Biochemist: The target is an ABM domain-containing protein from Acidothermus, possibly just one domain of it: MWEARIHRGQLDEFCVWVRDAAWPQYRAAPGFCGGELYRSDEQSRAVVVSRWTDADALADGNNWFDLGAERFCAGDAKAWEFTVVPVE

The starting design is a 90-residue minibinder: MSDREAEAIILKVVGPKNLSADAIRAAIEALREEIEIVPEKEREVYRALLRSFEDALRAFERNPADSERIKEELRASIRAFINVREALRQ

Structure prediction before any mutation:
């Protein structure tokens, strides 16, 4: 999971960049299992969730995202790794 | 090719742990295409990045063991490119 505050007025542009620049790379990356982009207009924040088959796939497939997203971030981005816990 | 598609190809070069000559070549081709269609004020910054990728390919083919240094230099070049391009568009 990746989260950041986005420069005021750039939230739409960031979401377009994720959709058009980042997501094609995710779809082509070995071990990518899907993901989502979330936004909060009130907070000018975005969250990107990406799911991967294992930690190595994540490390190889996602280590460019911070470089590409950097210009949009109004502060330090945060990233965490989680393990899926089934609820059904 | 869209500007965002070209950026994705460029960023893909420095994503994997190991460099790929094929990925560097794809970025070179994407940069050559973009130079032909971007506004004149942006061409110089695209040409500068193209030179960095051409140098990286040559260095990597000469000595693949330099992969981490080359990758670090490409990341710095990509960051500088993005910053200048965005400033020109403002």
């Amino acid at each position: 999971m990746w989260e950041a505050r986005i420069h005021r007025g750039q939230l739409d542009e960031f979401c377009v960049w994720v959709r058009d620049a980042a997501w094609p790379q995710y779809r082509a990356a070995p071990g990518f299992c899907g993901g989502e982009l979330y936004r909060s207009d009130e907070q000018s924040r975005a969250v990107v969730v990406s799911r991967w088959t294992d930690a190595d796939a994540l490390a190889d497939g996602n280590n460019w995202f911070d470089l590409g997203a950097e210009r949009f971030c109004a502060g330090d981005a945060k990233a965490w790794e989680f393990t899926v816990v089934p609820v059904e | 090719m869209s500007d965002r598609e070209a950026e994705a190809i460029i960023l893909k070069v420095v994503g994997p742990k190991n460099l790929s000559a094929d990925a560097i070549r794809a970025a070179i081709e994407a940069l050559r295409e973009e130079i032909e269609i971007v506004p004149e004020k942006e061409r110089e910054v695209y040409r500068a990045l193209l030179r960095s990728f051409e140098d990286a390919l040559r260095a990597f083919e000469r000595n693949p063991a330099d992969s981490e240094r080359i990758k670090e230099e490409l990341r710095a070049s990509i960051r500088a490119f993005i910053n200048v391009r965005e400033a020109l568009r403002q």

How does it sit?

Structural biologist: All structures and binding outcomes here are computed rather than measured. The binder uses helices 1 and 4. From helix 1, Arg4 pairs with target Asp20, Glu7 reaches target Trp17 and Arg71, and Leu11 lies against target Trp64, Leu67 and Gly68. From helix 4, Arg75, Ile78 and Arg79 gather around target Leu67, while Ile82, Arg85 and Glu86 surround target Arg71. This design is our reference until a step improves on it.

Biochemist: What happens with R85A?

Structural biologist: Binder Arg85 holds its positive charge near that of target Arg71. With alanine, predicted binding is weaker, and the reference stays. The variant has no reliable docked position, so contacts cannot explain why removing an apparent repulsion hurts.

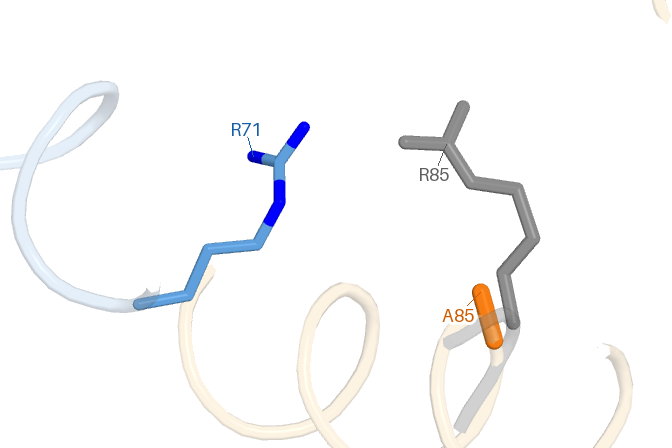
R85A beside target Arg71, with the old side chain gray, the new one orange and the target blue. Each close-up shows one of several predicted models, with close polar atoms joined by dashes; the text follows the consensus of the predictions, so the two can differ.

Biochemist: And I82L, a turn back along that helix?

Structural biologist: Binder Ile82 rests against target Arg71. The calculation favors leucine, and this becomes the reference. Leu82 meets the same arginine; moving the branch away from the backbone may suit the helix better, or fit the arginine's hydrocarbon stem more comfortably.

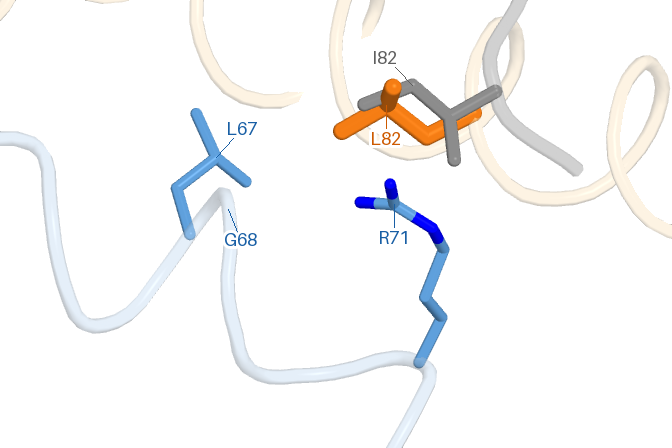
I82L with target Leu67, Gly68 and Arg71.

Biochemist: What about E7F/R79H/R85S?

Structural biologist: Binder Glu7 hydrogen-bonds to target Trp17 and forms a salt bridge with target Arg71, which binder Arg85 also neighbors. Binder Arg79 touches target Leu67 and pairs with target Glu70. The modelled interface deteriorates sharply, so none is kept. No dependable pose emerges. Giving up both salt bridges is a plausible cause, but the mutations cannot be judged separately.

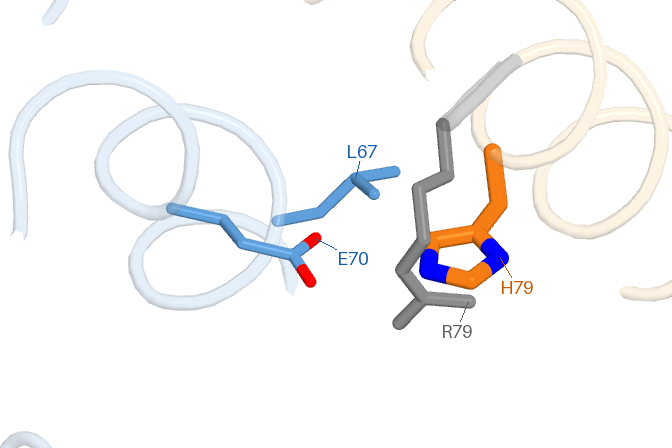
R79H with target Leu67 and Glu70.

Biochemist: How does E7Y/A8K/L82I fare?

Structural biologist: It replaces binder Glu7, the partner of target Trp17 and Arg71; binder Ala8, which sits against target Ala21 and Gln25; and binder Leu82, beside that same arginine. Predicted binding is far weaker, and the reference stands. The binder's placement becomes uncertain. Lost polar bonds and crowding along helix 1 could both contribute, as could the return to isoleucine.

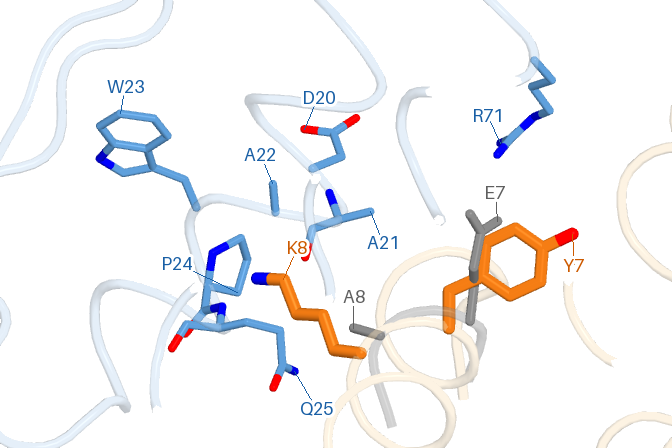
E7Y and A8K laid onto the earlier design's pose, with target Asp20 through Gln25 and Arg71.

Biochemist: What does A65G do?

Structural biologist: Binder Ala65 lies in a loop without a lasting target contact. The prediction is essentially unchanged, so alanine stays. Glycine makes no regular contact either, which probably explains the indifference.

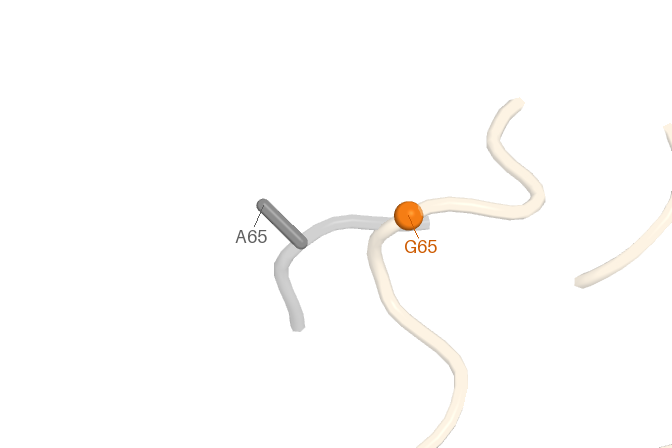
A65G, with no target residue close enough to draw.

Biochemist: And E86Q?

Structural biologist: Binder Glu86 forms a salt bridge with target Arg71 but also lies near the negative target Glu13. The calculation has no real preference, and the reference keeps glutamate. Gln86 lies against the arginine and hydrogen-bonds to its side chain and backbone. Those bonds, with less repulsion, may offset the lost charge pair.

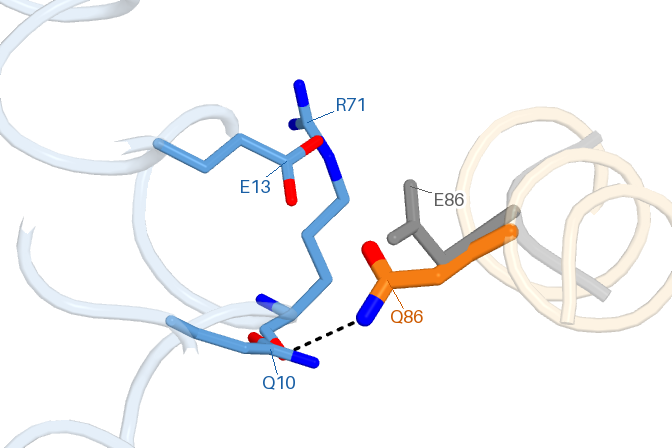
E86Q with target Gln10, Glu13 and Arg71.

Biochemist: What about E7L alone?

Structural biologist: This step isolates binder Glu7 and its bonds to target Trp17 and Arg71. It is strongly disfavored by the calculation and is dropped. The variant finds no trustworthy pose. Leucine is similar in size but can neither accept the indole's hydrogen bond nor pair with arginine, suggesting that the carboxylate is what matters.

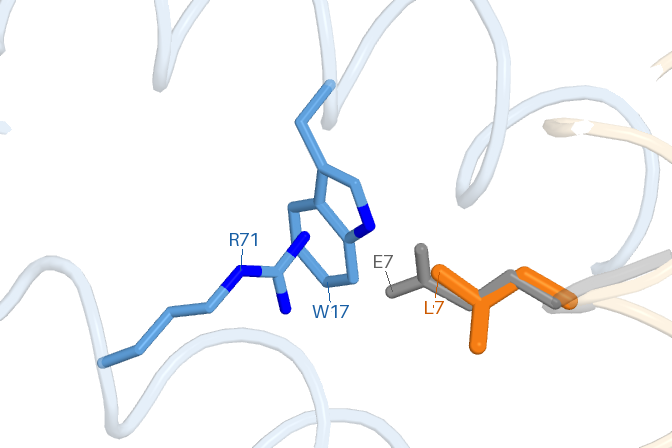
E7L laid onto the earlier design's pose, with target Trp17 and Arg71.

Biochemist: How about R4Y/K12F/P16R?

Structural biologist: Binder Arg4 touches target Val16 and pairs with target Asp20. Binder Lys12 grazes target Gln25, and Pro16, in the following binder loop, grazes target Asp60. Predicted binding is stronger, and all three enter the reference. Tyr4 hydrogen-bonds to target Glu13 and spreads across target Val16, Trp17, Asp20 and Ala21. Phe12 settles against target Gln25, while Arg16 only brushes target Asp60. Broader aromatic contact may outweigh the lost salt bridge, though no single mutation can take the credit.

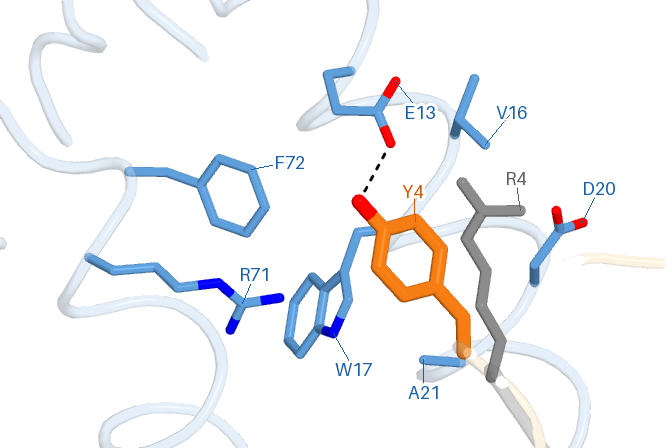
R4Y with target Glu13, Val16, Trp17, Asp20, Ala21, Arg71 and Phe72.

Biochemist: What comes of A8G?

Structural biologist: Binder Ala8, in helix 1, meets target Ala21 and Gln25. The modelled interface improves, so glycine is carried forward. Gly8 only skims those residues, and glycine usually costs helix stability, so the contacts offer no clear explanation. Perhaps losing the methyl lets neighboring side chains seat better.

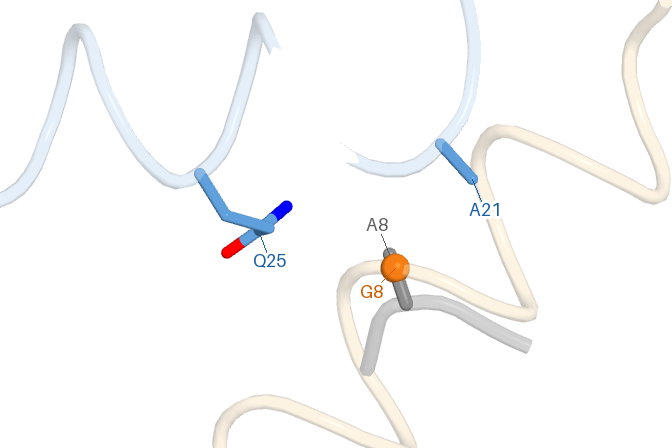
A8G with target Ala21 and Gln25.

Biochemist: And E7L in this background?

Structural biologist: Binder Glu7 still links target Trp17 and Arg71. Once more predicted binding is much weaker, and glutamate stays. The variant cannot be placed reliably, so the remodelled helix apparently does not compensate for those polar bonds.

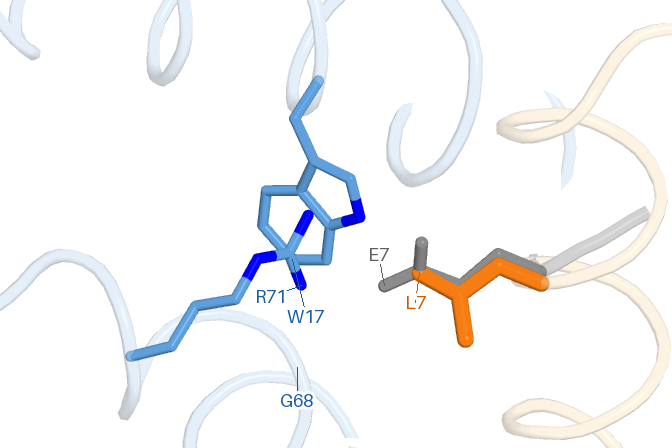
E7L with target Trp17, Gly68 and Arg71.

Biochemist: What does K17R change?

Structural biologist: Binder Lys17, in the loop after helix 1, hydrogen-bonds through its backbone to target Asp60. Predicted binding holds about level, leaving the reference as it is. Arg17 keeps that bond, leans on the same aspartate and adds a salt bridge to target Asp56, but binder Arg16 loses its contact with target Asp60. Gain and loss may cancel.

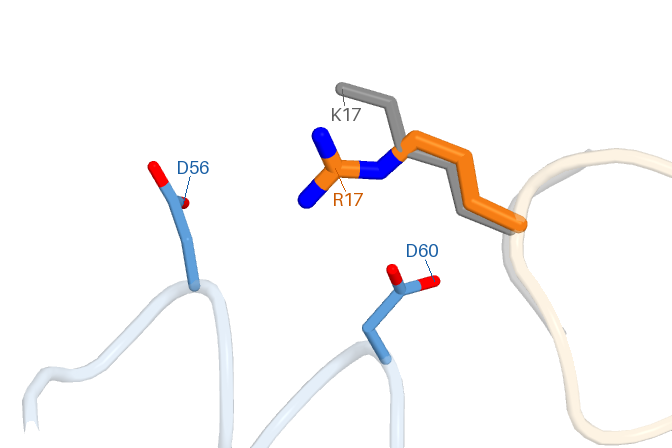
K17R with target Asp56 and Asp60.

Biochemist: And S67G?

Structural biologist: Binder Ser67, in helix 4, has no persistent partner on the target. The calculation treats the two designs about equally, and serine is retained. Glycine gains no partner, consistent with a position outside the interface.

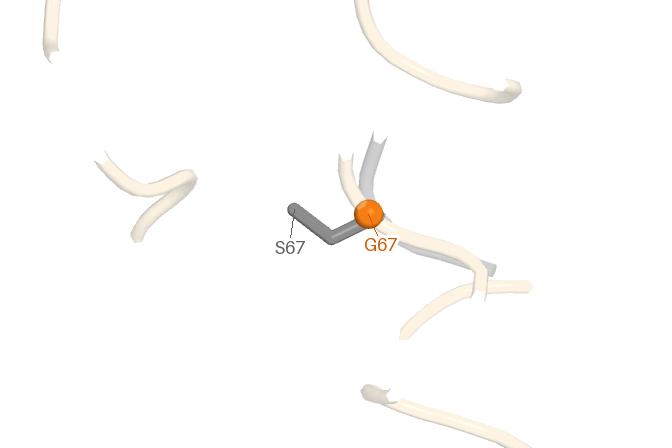
S67G, with no target residue near enough to show.

Biochemist: What happens with M1R/R75D/E86N?

Structural biologist: Binder Met1 makes no regular target contact, and binder Arg75 rests on target Leu67. Binder Glu86 now hydrogen-bonds to target Gln10 besides pairing with target Arg71. The modelled interface deteriorates, and the set is discarded. Arg1 stays free, Asp75 hardly reaches target Leu67, and Asn86 touches target Arg71 without a salt bridge. Elsewhere, binder Leu11 loses target Gly68, binder Ile78 loses target Leu67, and binder Glu5 approaches the like-charged target Asp20. Looser packing may be responsible, though the individual effects are unresolved.

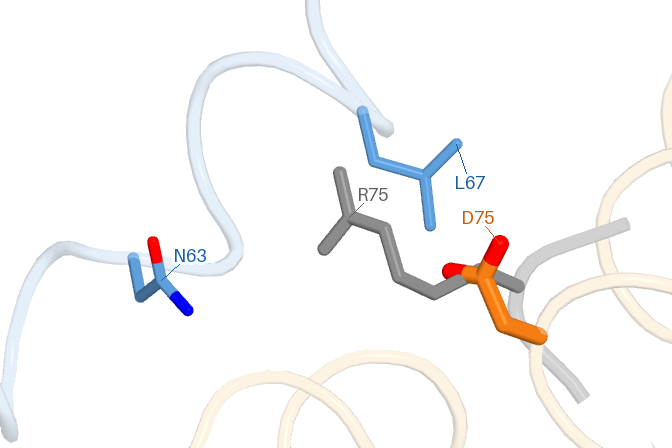
R75D with target Asn63 and Leu67.

Biochemist: How about I37T?

Structural biologist: Binder Ile37 belongs to helix 2 and does not regularly meet the target. There is little change in predicted binding, so the reference holds. Threonine likewise stays out of the interface, probably why the added polarity matters little.

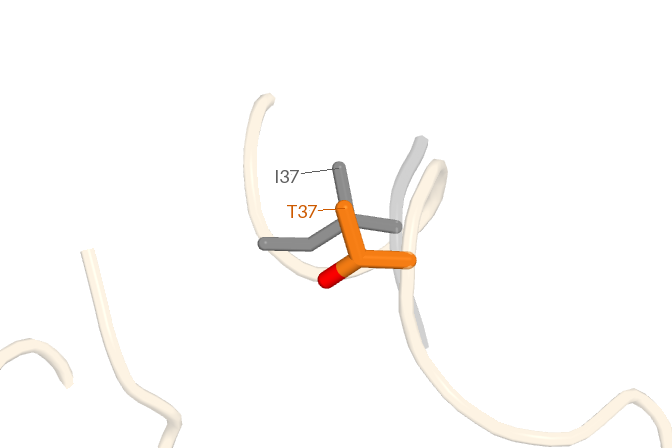
I37T, with no target residue within drawing range.

Biochemist: And V13A?

Structural biologist: Binder Val13, in helix 1, has no sustained target contact. Alanine is favored by the calculation and joins the reference. It has no sustained contact either, so the reason is unclear. Its greater helix propensity might steady the segment carrying binder Leu11 and Phe12.

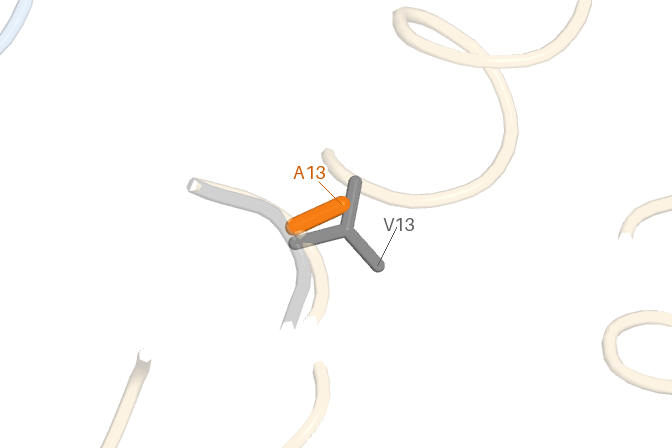
V13A, with no target residue close enough to appear.

Biochemist: What about K17R/D22E/E73A?

Structural biologist: Binder Lys17 touches target Asp60 and bonds to it through the backbone. Binder Asp22 in helix 2 and Glu73 in helix 4 lack regular target partners. The modelled interface is about as good as before, and none is adopted. Arg17 keeps those contacts and again pairs with target Asp56, while the other two remain unengaged. That extra salt bridge seems to add little.

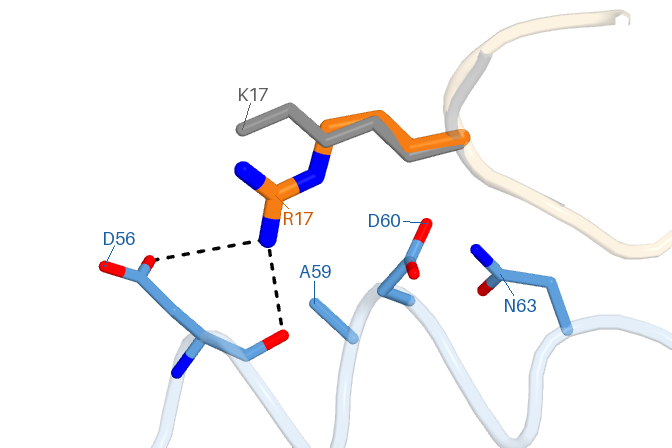
K17R with target Asp56, Ala59, Asp60 and Asn63.

Biochemist: Which design comes out best overall?

Structural biologist: The one carrying R4Y/A8G/K12F/V13A/P16R/I82L: MSDYEAEGIILFAVGRKNLSADAIRAAIEALREEIEIVPEKEREVYRALLRSFEDALRAFERNPADSERIKEELRASIRAFLNVREALRQ

Its predicted binding is far stronger than the starting design's, and its interface is modelled with confidence. Here binder Phe12 reaches target Gln25, Ala29 and Trp64, binder Arg16 forms a salt bridge with target Asp60, and binder Arg75 hydrogen-bonds to the backbone of target Asn63.

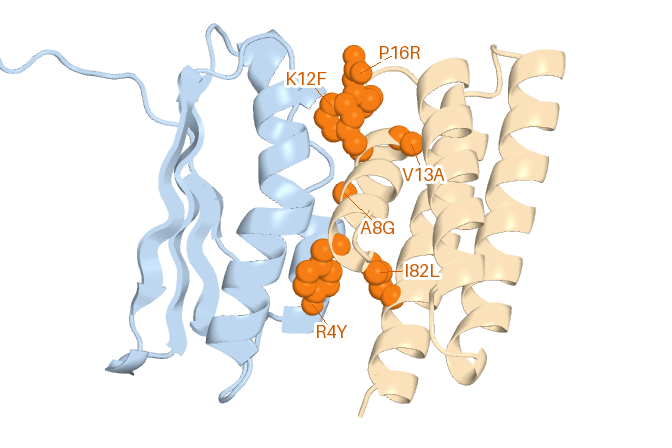
The whole final complex, with the target pale blue, the binder pale orange and side chains that differ from the start as orange spheres.

Biochemist: So what does this target want from a binder?

Structural biologist: Most clearly, the predictions favor glutamate at binder position 7, joining target Trp17 and Arg71. Around it they favor small residues at 8 and 13 and, as a group, Tyr4, Phe12 and Arg16. The hydrophobic patch at target Trp64 and Leu67 is covered by binder Leu11, Phe12, Ile78 and the long arginines at 75 and 79, the latter also pairing with target Glu70. Beside target Arg71, the calculation prefers leucine to isoleucine at binder position 82 and arginine to alanine at 85, and accepts glutamate or glutamine at 86.

The predictions argue against hydrophobic or aromatic replacements for binder Glu7 and, less certainly because other mutations came along, against lysine at 8 or shorter side chains at 75 and 79. They also caution against judging by charge alone: removing the apparent repulsion at binder position 85 is disfavored, while adding a salt bridge at 17 brings no clear gain.